# Mutating a nanobody against a Bacillales acetyltransferase

The starting design is a 120-residue nanobody that sits against a helix and neighboring strands of its target, an acetyltransferase from Bacillales. All structures and binding effects described here are inferred by computation, not observed in experiments.

Starting nanobody: QVQLQESGGGLVQAGGSLRLSCAASGSTSNIQAMDWDRQAPGKQRELVATITRGDYTIYADSVKGRFTISRDNAKNTVYLQMNSLKPEDTAVYYCNAQSYGESGSTENYWGQGTQVTVSS

Target: MIIRKAIPTDAERLIVLMKHVEESKHMLYEPGERQTTSEQLEKRLTSSSEETVVFVAEEQTDLIGYLFAIGDTVKRKQHSVYLVIGVHQHCRAKGTGTQLLRAVETWAIDKMLHRIELTVLEKNTAAIALYKKMGFIVEGVKRDSICMDGEYANELYMAKLLKHASIQ

Predicted starting complex, target first:
């Protein structure tokens, strides 16, 4: 398994993977809701900004995981990035999420970022366990932020504050 | 800087109950959450329950309605009351504490684990 930055030619395979991950019903989009085309994603990957990075996990010829780190252009928030993570259901036991999170942490430390953050469905206890293992702390509850199958569900705010090595 | 000591594990028949305890010592004032995790033989470690500083609780689907996490702040102790135990609950149960360190970064502390065995 190789963790690397996404390139524009990954767009078609990446969209297929994102739609697969959405079938779990743990992502923002419902199954079938995503209308993003490979051309749209390719353009986003081609014109990526310095405050955003996309990592992919690749095994042989397949993409098996992704991580979007989305920075903010607002000066007061430039110390922080927001994460969106997805892993193929058959690859969740292989440490794919752990390695994606390690990659973004290394990138964030190199960028002198202080904070990485995400939201996660309260019922997604597997993801919560992964984030806690990686040092994320629950900071709050986002009540009734998602409507699923006619019922409201909570999200958790989670974040990790980064430690930097001294630079001489 | 945080030491965790689990206790209360043992052998119990299916349908029985156990109460696990996790006592925290050391620099406990910055603890933001405490968890119970478990690892069955040949399986990955999984989150069982968590309790935050504000008493918000989260449970794995497999234990909802049967297990209750609680906290006694005077004793710096977190409990896991396990009722209606099943053979599938057989595992080593670990306590975890998440806290801010002196530098402001987040830190995880783990106990050594306590064995729970549920016989049919």

Residues are numbered sequentially along each chain, not by an antibody scheme. The nanobody's D35 (CDR1) forms a salt bridge with K132 on the target helix, while T50 (CDR2) and Q98 (CDR3) hydrogen-bond to the same lysine. Nanobody residues Q32, Q98 and T106 gather around target I137 on a strand. In CDR2, Y56 reaches target E122, and in CDR3, Y100 and S105 rest on target L161 and K163, respectively.

Each candidate adds one mutation to the current lead, which at first is the starting design.

## A33P

Is the A33P variant predicted to bind the target more strongly?

Result: No, it appears to bind far more weakly. A33 in CDR1 only grazes target K132, and the proline variant cannot be placed reliably. Proline restricts the backbone and removes its amide hydrogen, which may distort the segment leading to the nanobody's D35.

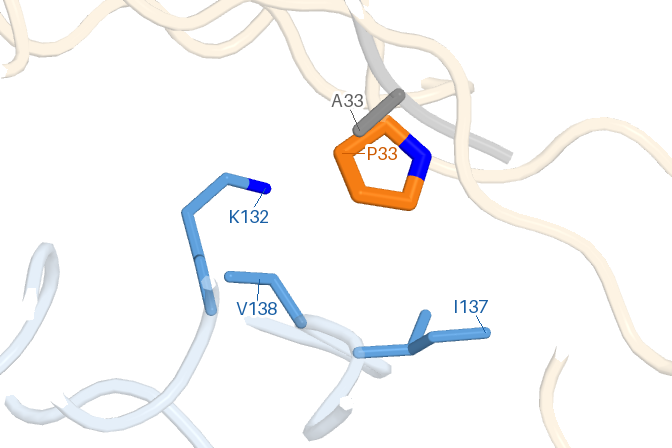
A33P beside target K132, I137 and V138, with the old side chain in gray, the new one in orange and target residues in blue. The close-ups each come from a single predicted structure, whose polar contacts are dashed; the description keeps to bonds found in a majority of the models.

## D35E

Is the D35E variant worth pursuing for binding?

Result: No, it is predicted to bind worse. Aspartate pairs with target K132, whereas glutamate leaves the binding mode uncertain. The charge is the same, so the extra length probably suits this salt bridge poorly.

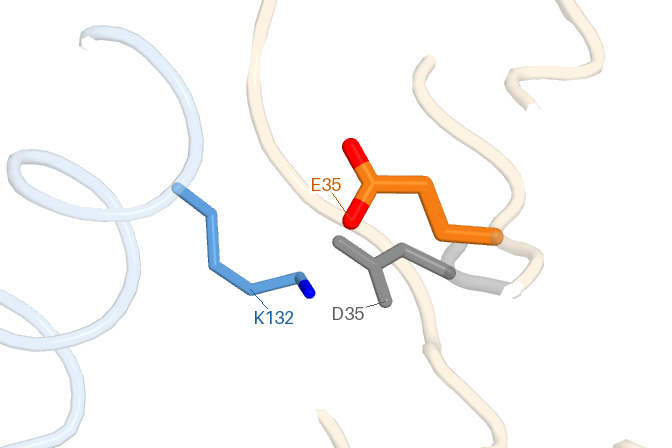
D35E beside target K132.

## S99A

Does S99A weaken predicted binding?

Result: No, binding looks unaffected. Both serine and alanine at this CDR3 position merely brush target I137. Elsewhere, nanobody T50 loses its hydrogen bond to target K132 and Y56 its packing against target E122, at no evident cost. The lead stays the same.

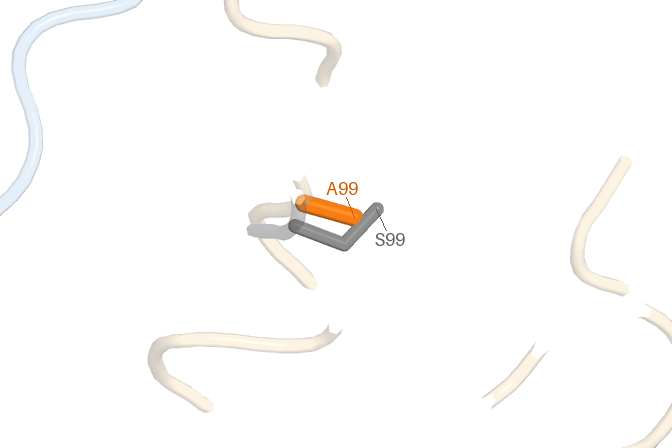
S99A, with no target residue near enough to show.

## Q98D

Is the Q98D variant predicted to bind more strongly?

Result: No, it appears much weaker. Glutamine hydrogen-bonds to target K132 and the backbone of target F136, and lies against target I137. With aspartate, no dependable pose emerges. An acid near a lysine might seem attractive, but this one is shorter and cannot donate a hydrogen bond, which may break the network.

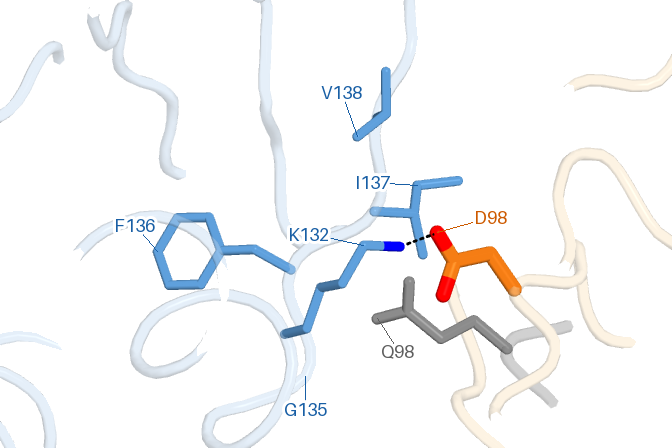
Q98D among target K132, F136 and I137.

## Y59D

Is Y59D worth pursuing?

Result: Not for binding; the prediction is essentially unchanged. Either residue at this CDR2 position only skims target T125, which may be why such a different side chain matters so little.

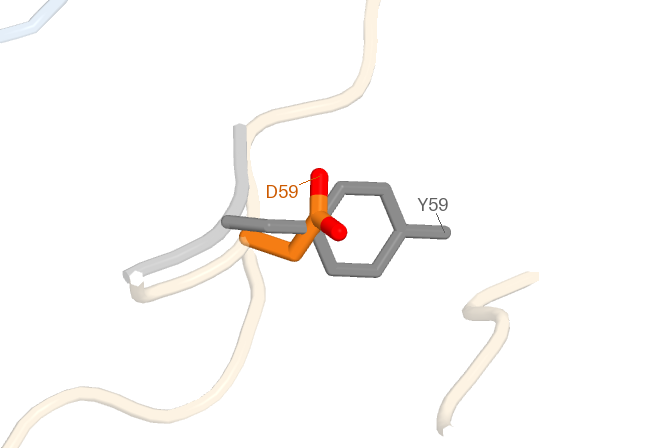
Y59D, with no target residue close enough to draw.

## S103W

Does S103W weaken predicted binding?

Result: Yes, it does. S103 in CDR3 makes only glancing contact with target K163, and the tryptophan variant has no trustworthy placement. The large ring may disturb the loop without finding a pocket.

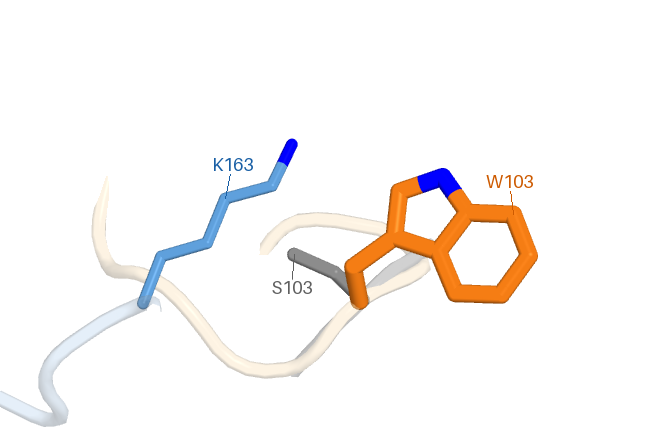
S103W near target K163.

## Y56I

Is the Y56I variant predicted to bind more strongly?

Result: No, it appears comparable. Tyrosine hydrogen-bonds to target E122 and lies against target E122, V141 and L156. Isoleucine rests on target G140 and V141, and nanobody T50 stops packing against target K132. The new packing may offset the losses, but the mutation is not kept.

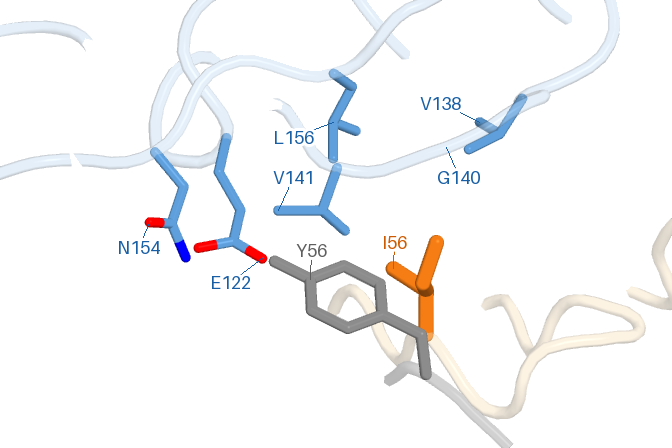
Y56I among target E122, G140, V141 and L156.

## Q98R

Is Q98R worth pursuing for binding?

Result: No, it is expected to bind far worse. Glutamine's links to target K132, F136 and I137 give way to an unresolved pose. Arginine may crowd the site and repel the lysine. Since aspartate also fares badly, the position seems to favor glutamine's size and neutral amide.

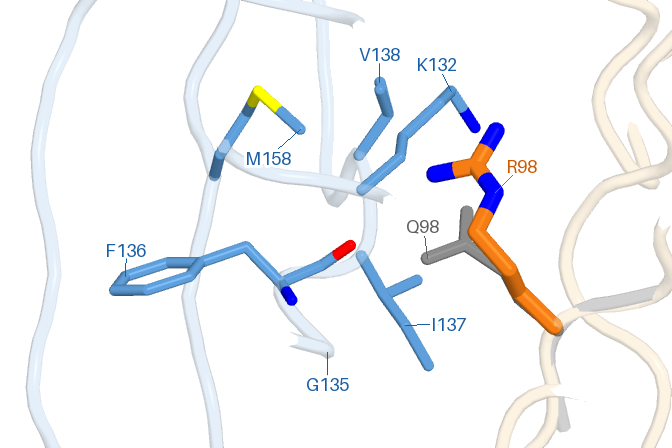
Q98R laid onto the earlier design's pose, near target K132, F136, I137 and M158.

## G104L

Does G104L weaken predicted binding?

Result: Yes, it does. Glycine in CDR3 hardly reaches target L161, and leucine adds no firmer contact. The contacts do not explain the drop, though lost backbone freedom or an exposed greasy side chain could contribute.

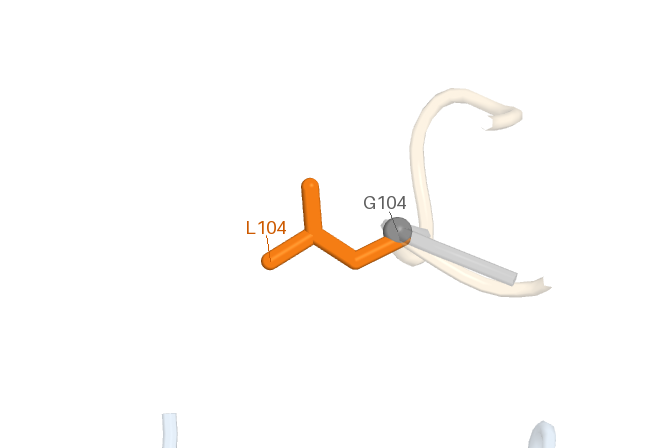
G104L, with no target residue within drawing range.

## S105N

Is the S105N variant predicted to bind more strongly?

Result: No, it appears about equal. Asparagine leans on target K163 just as serine does, suggesting that either small polar residue serves. The lead keeps serine.

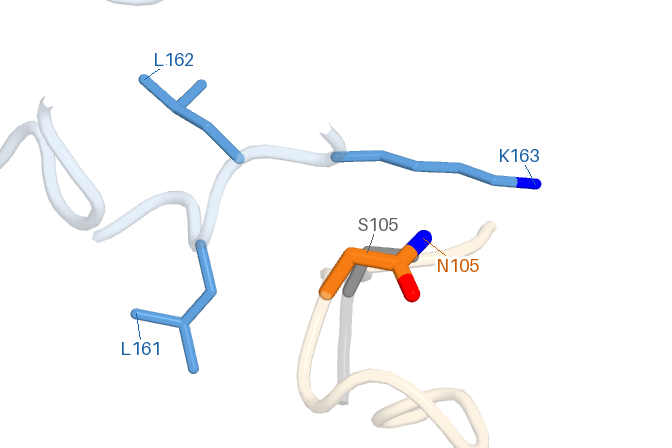
S105N beside target L161, L162 and K163.

## I58Q

Is I58Q worth pursuing for binding?

Result: No, modelled binding is worse. I58 in CDR2 lightly touches target T125, I128 and L156, while glutamine hydrogen-bonds to the backbone of target E122. That bond may not repay the cost of putting a polar amide in partly hydrophobic surroundings.

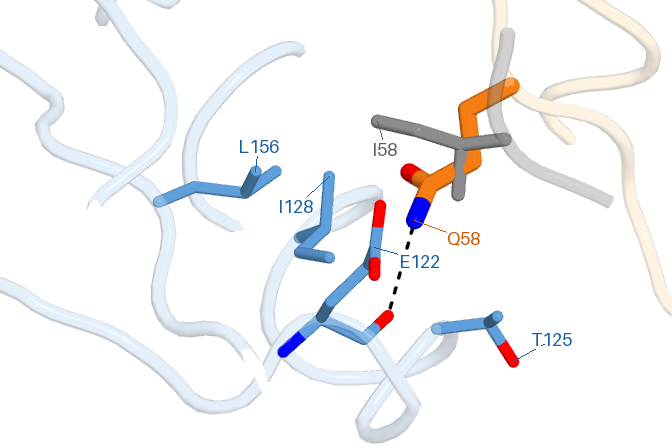
I58Q among target E122, T125, I128 and L156.

## T106R

Does T106R weaken predicted binding?

Result: Yes, severely. Threonine hydrogen-bonds to the backbone of target G135 and nestles against target I137. The arginine variant finds no convincing pose, plausibly because so long a side chain cannot fit this close to the target's backbone.

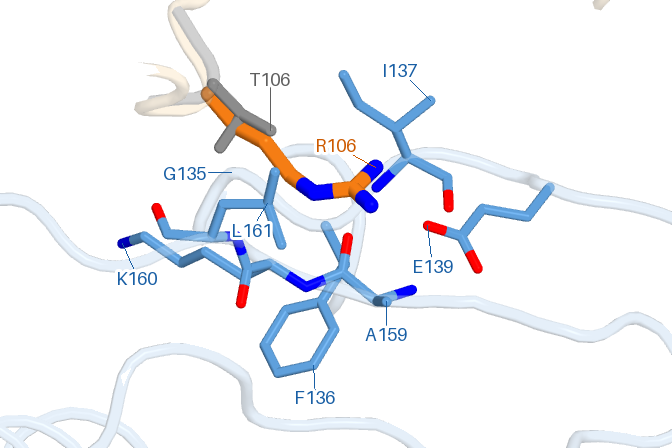
T106R laid onto the earlier design's pose, near target G135, I137, K160 and L161.

## G104M

Is the G104M variant predicted to bind more strongly?

Result: No, it appears far weaker. Glycine sits at the fringe of target L161, and with methionine the complex cannot be modelled with confidence. As with leucine, hydrophobic bulk seems a poor match here.

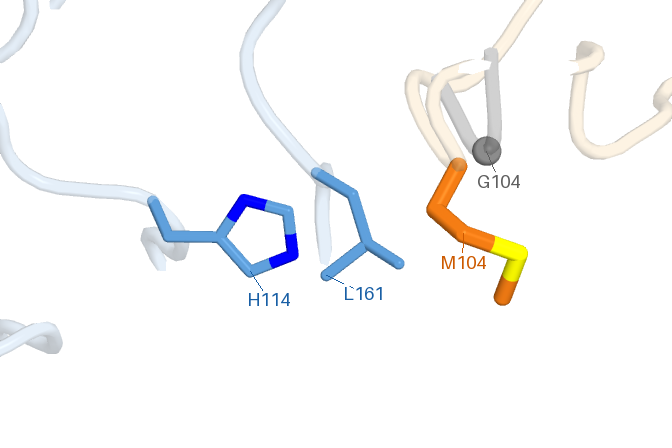
G104M near target H114 and L161.

## Y59T

Is Y59T worth pursuing?

Result: Not for binding, which is computed to be about the same. Tyrosine's faint touch on target T125 disappears, as does the packing of nanobody Y56 against target E122. Together with Y59D, this suggests that position 59 contributes little.

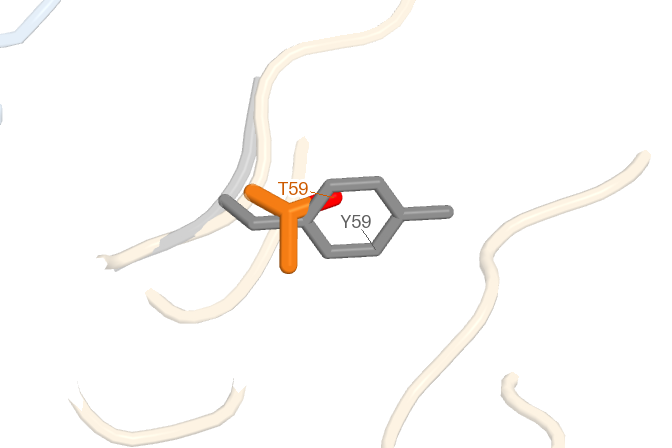
Y59T, with no target residue near enough to appear.

## G104F

Does G104F weaken predicted binding?

Result: Yes, by a wide margin. Glycine has only marginal contact with target L161, yet phenylalanine leaves the whole pose in doubt. An aromatic ring seems no more welcome than the other hydrophobic groups tried here.

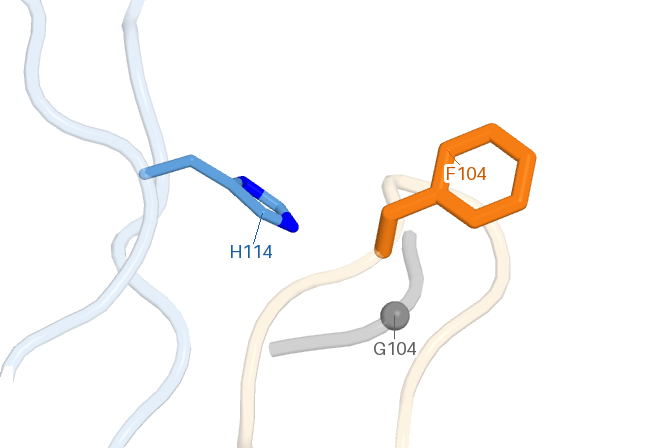
G104F near target H114.

## G104R

Is the G104R variant predicted to bind more strongly?

Result: Yes, it appears to bind more strongly, and it becomes the current lead. Arginine retains glycine's light touch on target L161 and also brushes target H114, too little to explain the gain. Size alone evidently does not account for the losses with leucine, methionine and phenylalanine. The position may be exposed to water, which would suit a charged group better than a greasy one.

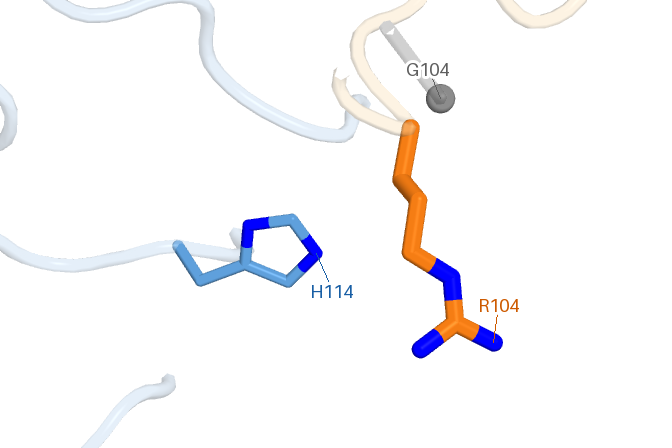
G104R near target H114.

## Y56H

Is Y56H, added to G104R, worth pursuing for binding?

Result: Yes, it is predicted to bind better, and the current lead now carries both mutations. Histidine keeps the hydrogen bond to target E122 and the packing against target V141, but no longer lies closely against target E122 or L156.

The wider interface shifts too. Framework D37 gains a salt bridge with target K132, and framework L47 moves from target A129 to T125 and I128. Nanobody Q32 and T52 lose their packing against target I137 and V138, respectively. A smaller ring that still bonds to target E122, as isoleucine cannot, may let the nanobody settle better against the helix.

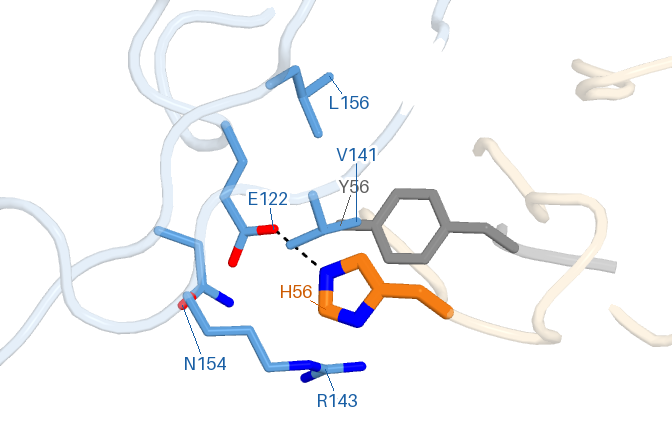
Y56H among target E122, V141, R143 and L156.

## Q32M

Does Q32M, added to G104R and Y56H, weaken predicted binding?

Result: No, it appears to strengthen it, and this candidate becomes the current lead. Glutamine in CDR1 by now only grazes target I137 and V138, whereas methionine lies against target I137 and E139. Nanobody N96 also gains a hydrogen bond to target K132, and Q98 gains packing against target V138. A flexible, nonpolar side chain probably covers the isoleucine and the glutamate's carbon stem better than an amide does.

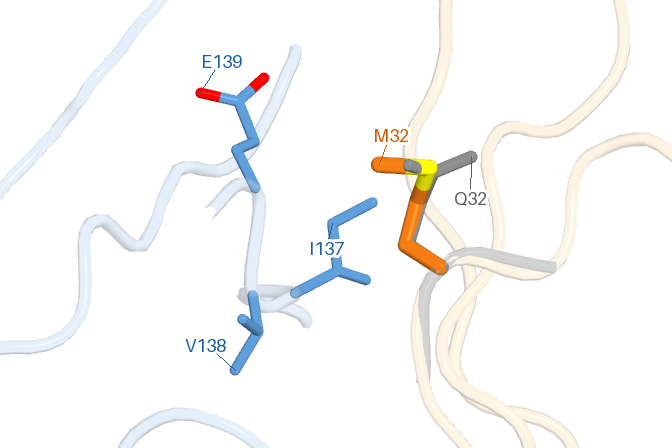
Q32M beside target I137, V138 and E139.

## The resulting design

The best design combines Q32M, Y56H and G104R. It is predicted to bind far better than the starting nanobody, and its interface is modelled with confidence.

Final nanobody: QVQLQESGGGLVQAGGSLRLSCAASGSTSNIMAMDWDRQAPGKQRELVATITRGDHTIYADSVKGRFTISRDNAKNTVYLQMNSLKPEDTAVYYCNAQSYGESRSTENYWGQGTQVTVSS

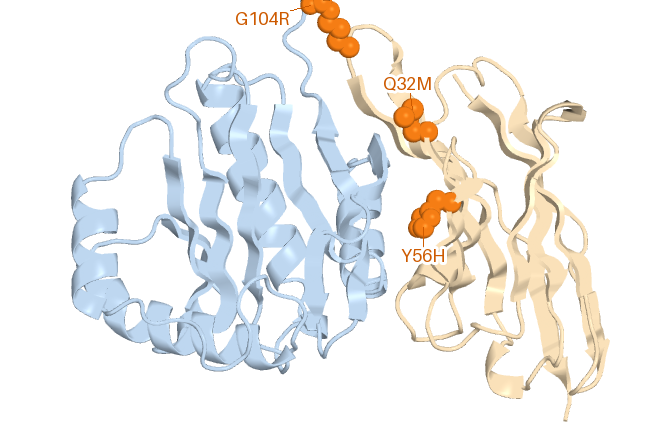
The whole final complex, with the target in pale blue, the nanobody in pale orange and the side chains of Q32M, Y56H and G104R as orange spheres.

## What this target wants from a binder

The predictions favor acidic and polar groups around target K132: salt bridges from nanobody D35 and D37, and a hydrogen bond from N96. Around target I137, they favor close packing by nanobody M32, Q98, Y100 and T106, secured by hydrogen bonds from Q98, T106 and N108 to the target's backbone and from Y100 to target E139.

Near target E122, the preferred nanobody residues are a compact hydrogen-bonding ring at 56 and hydrophobic isoleucine at 58, with framework L47 against the nearby helix. At the rim, arginine is the best residue tried at nanobody position 104, while positions 59, 99 and 105 tolerate the mutations tested without benefit.

The predictions argue against lengthening the nanobody's D35, putting a charge at 98, or introducing proline at 33, glutamine at 58 or arginine at 106. They also disfavor large hydrophobic side chains at 103 and 104, even though those positions scarcely meet the target.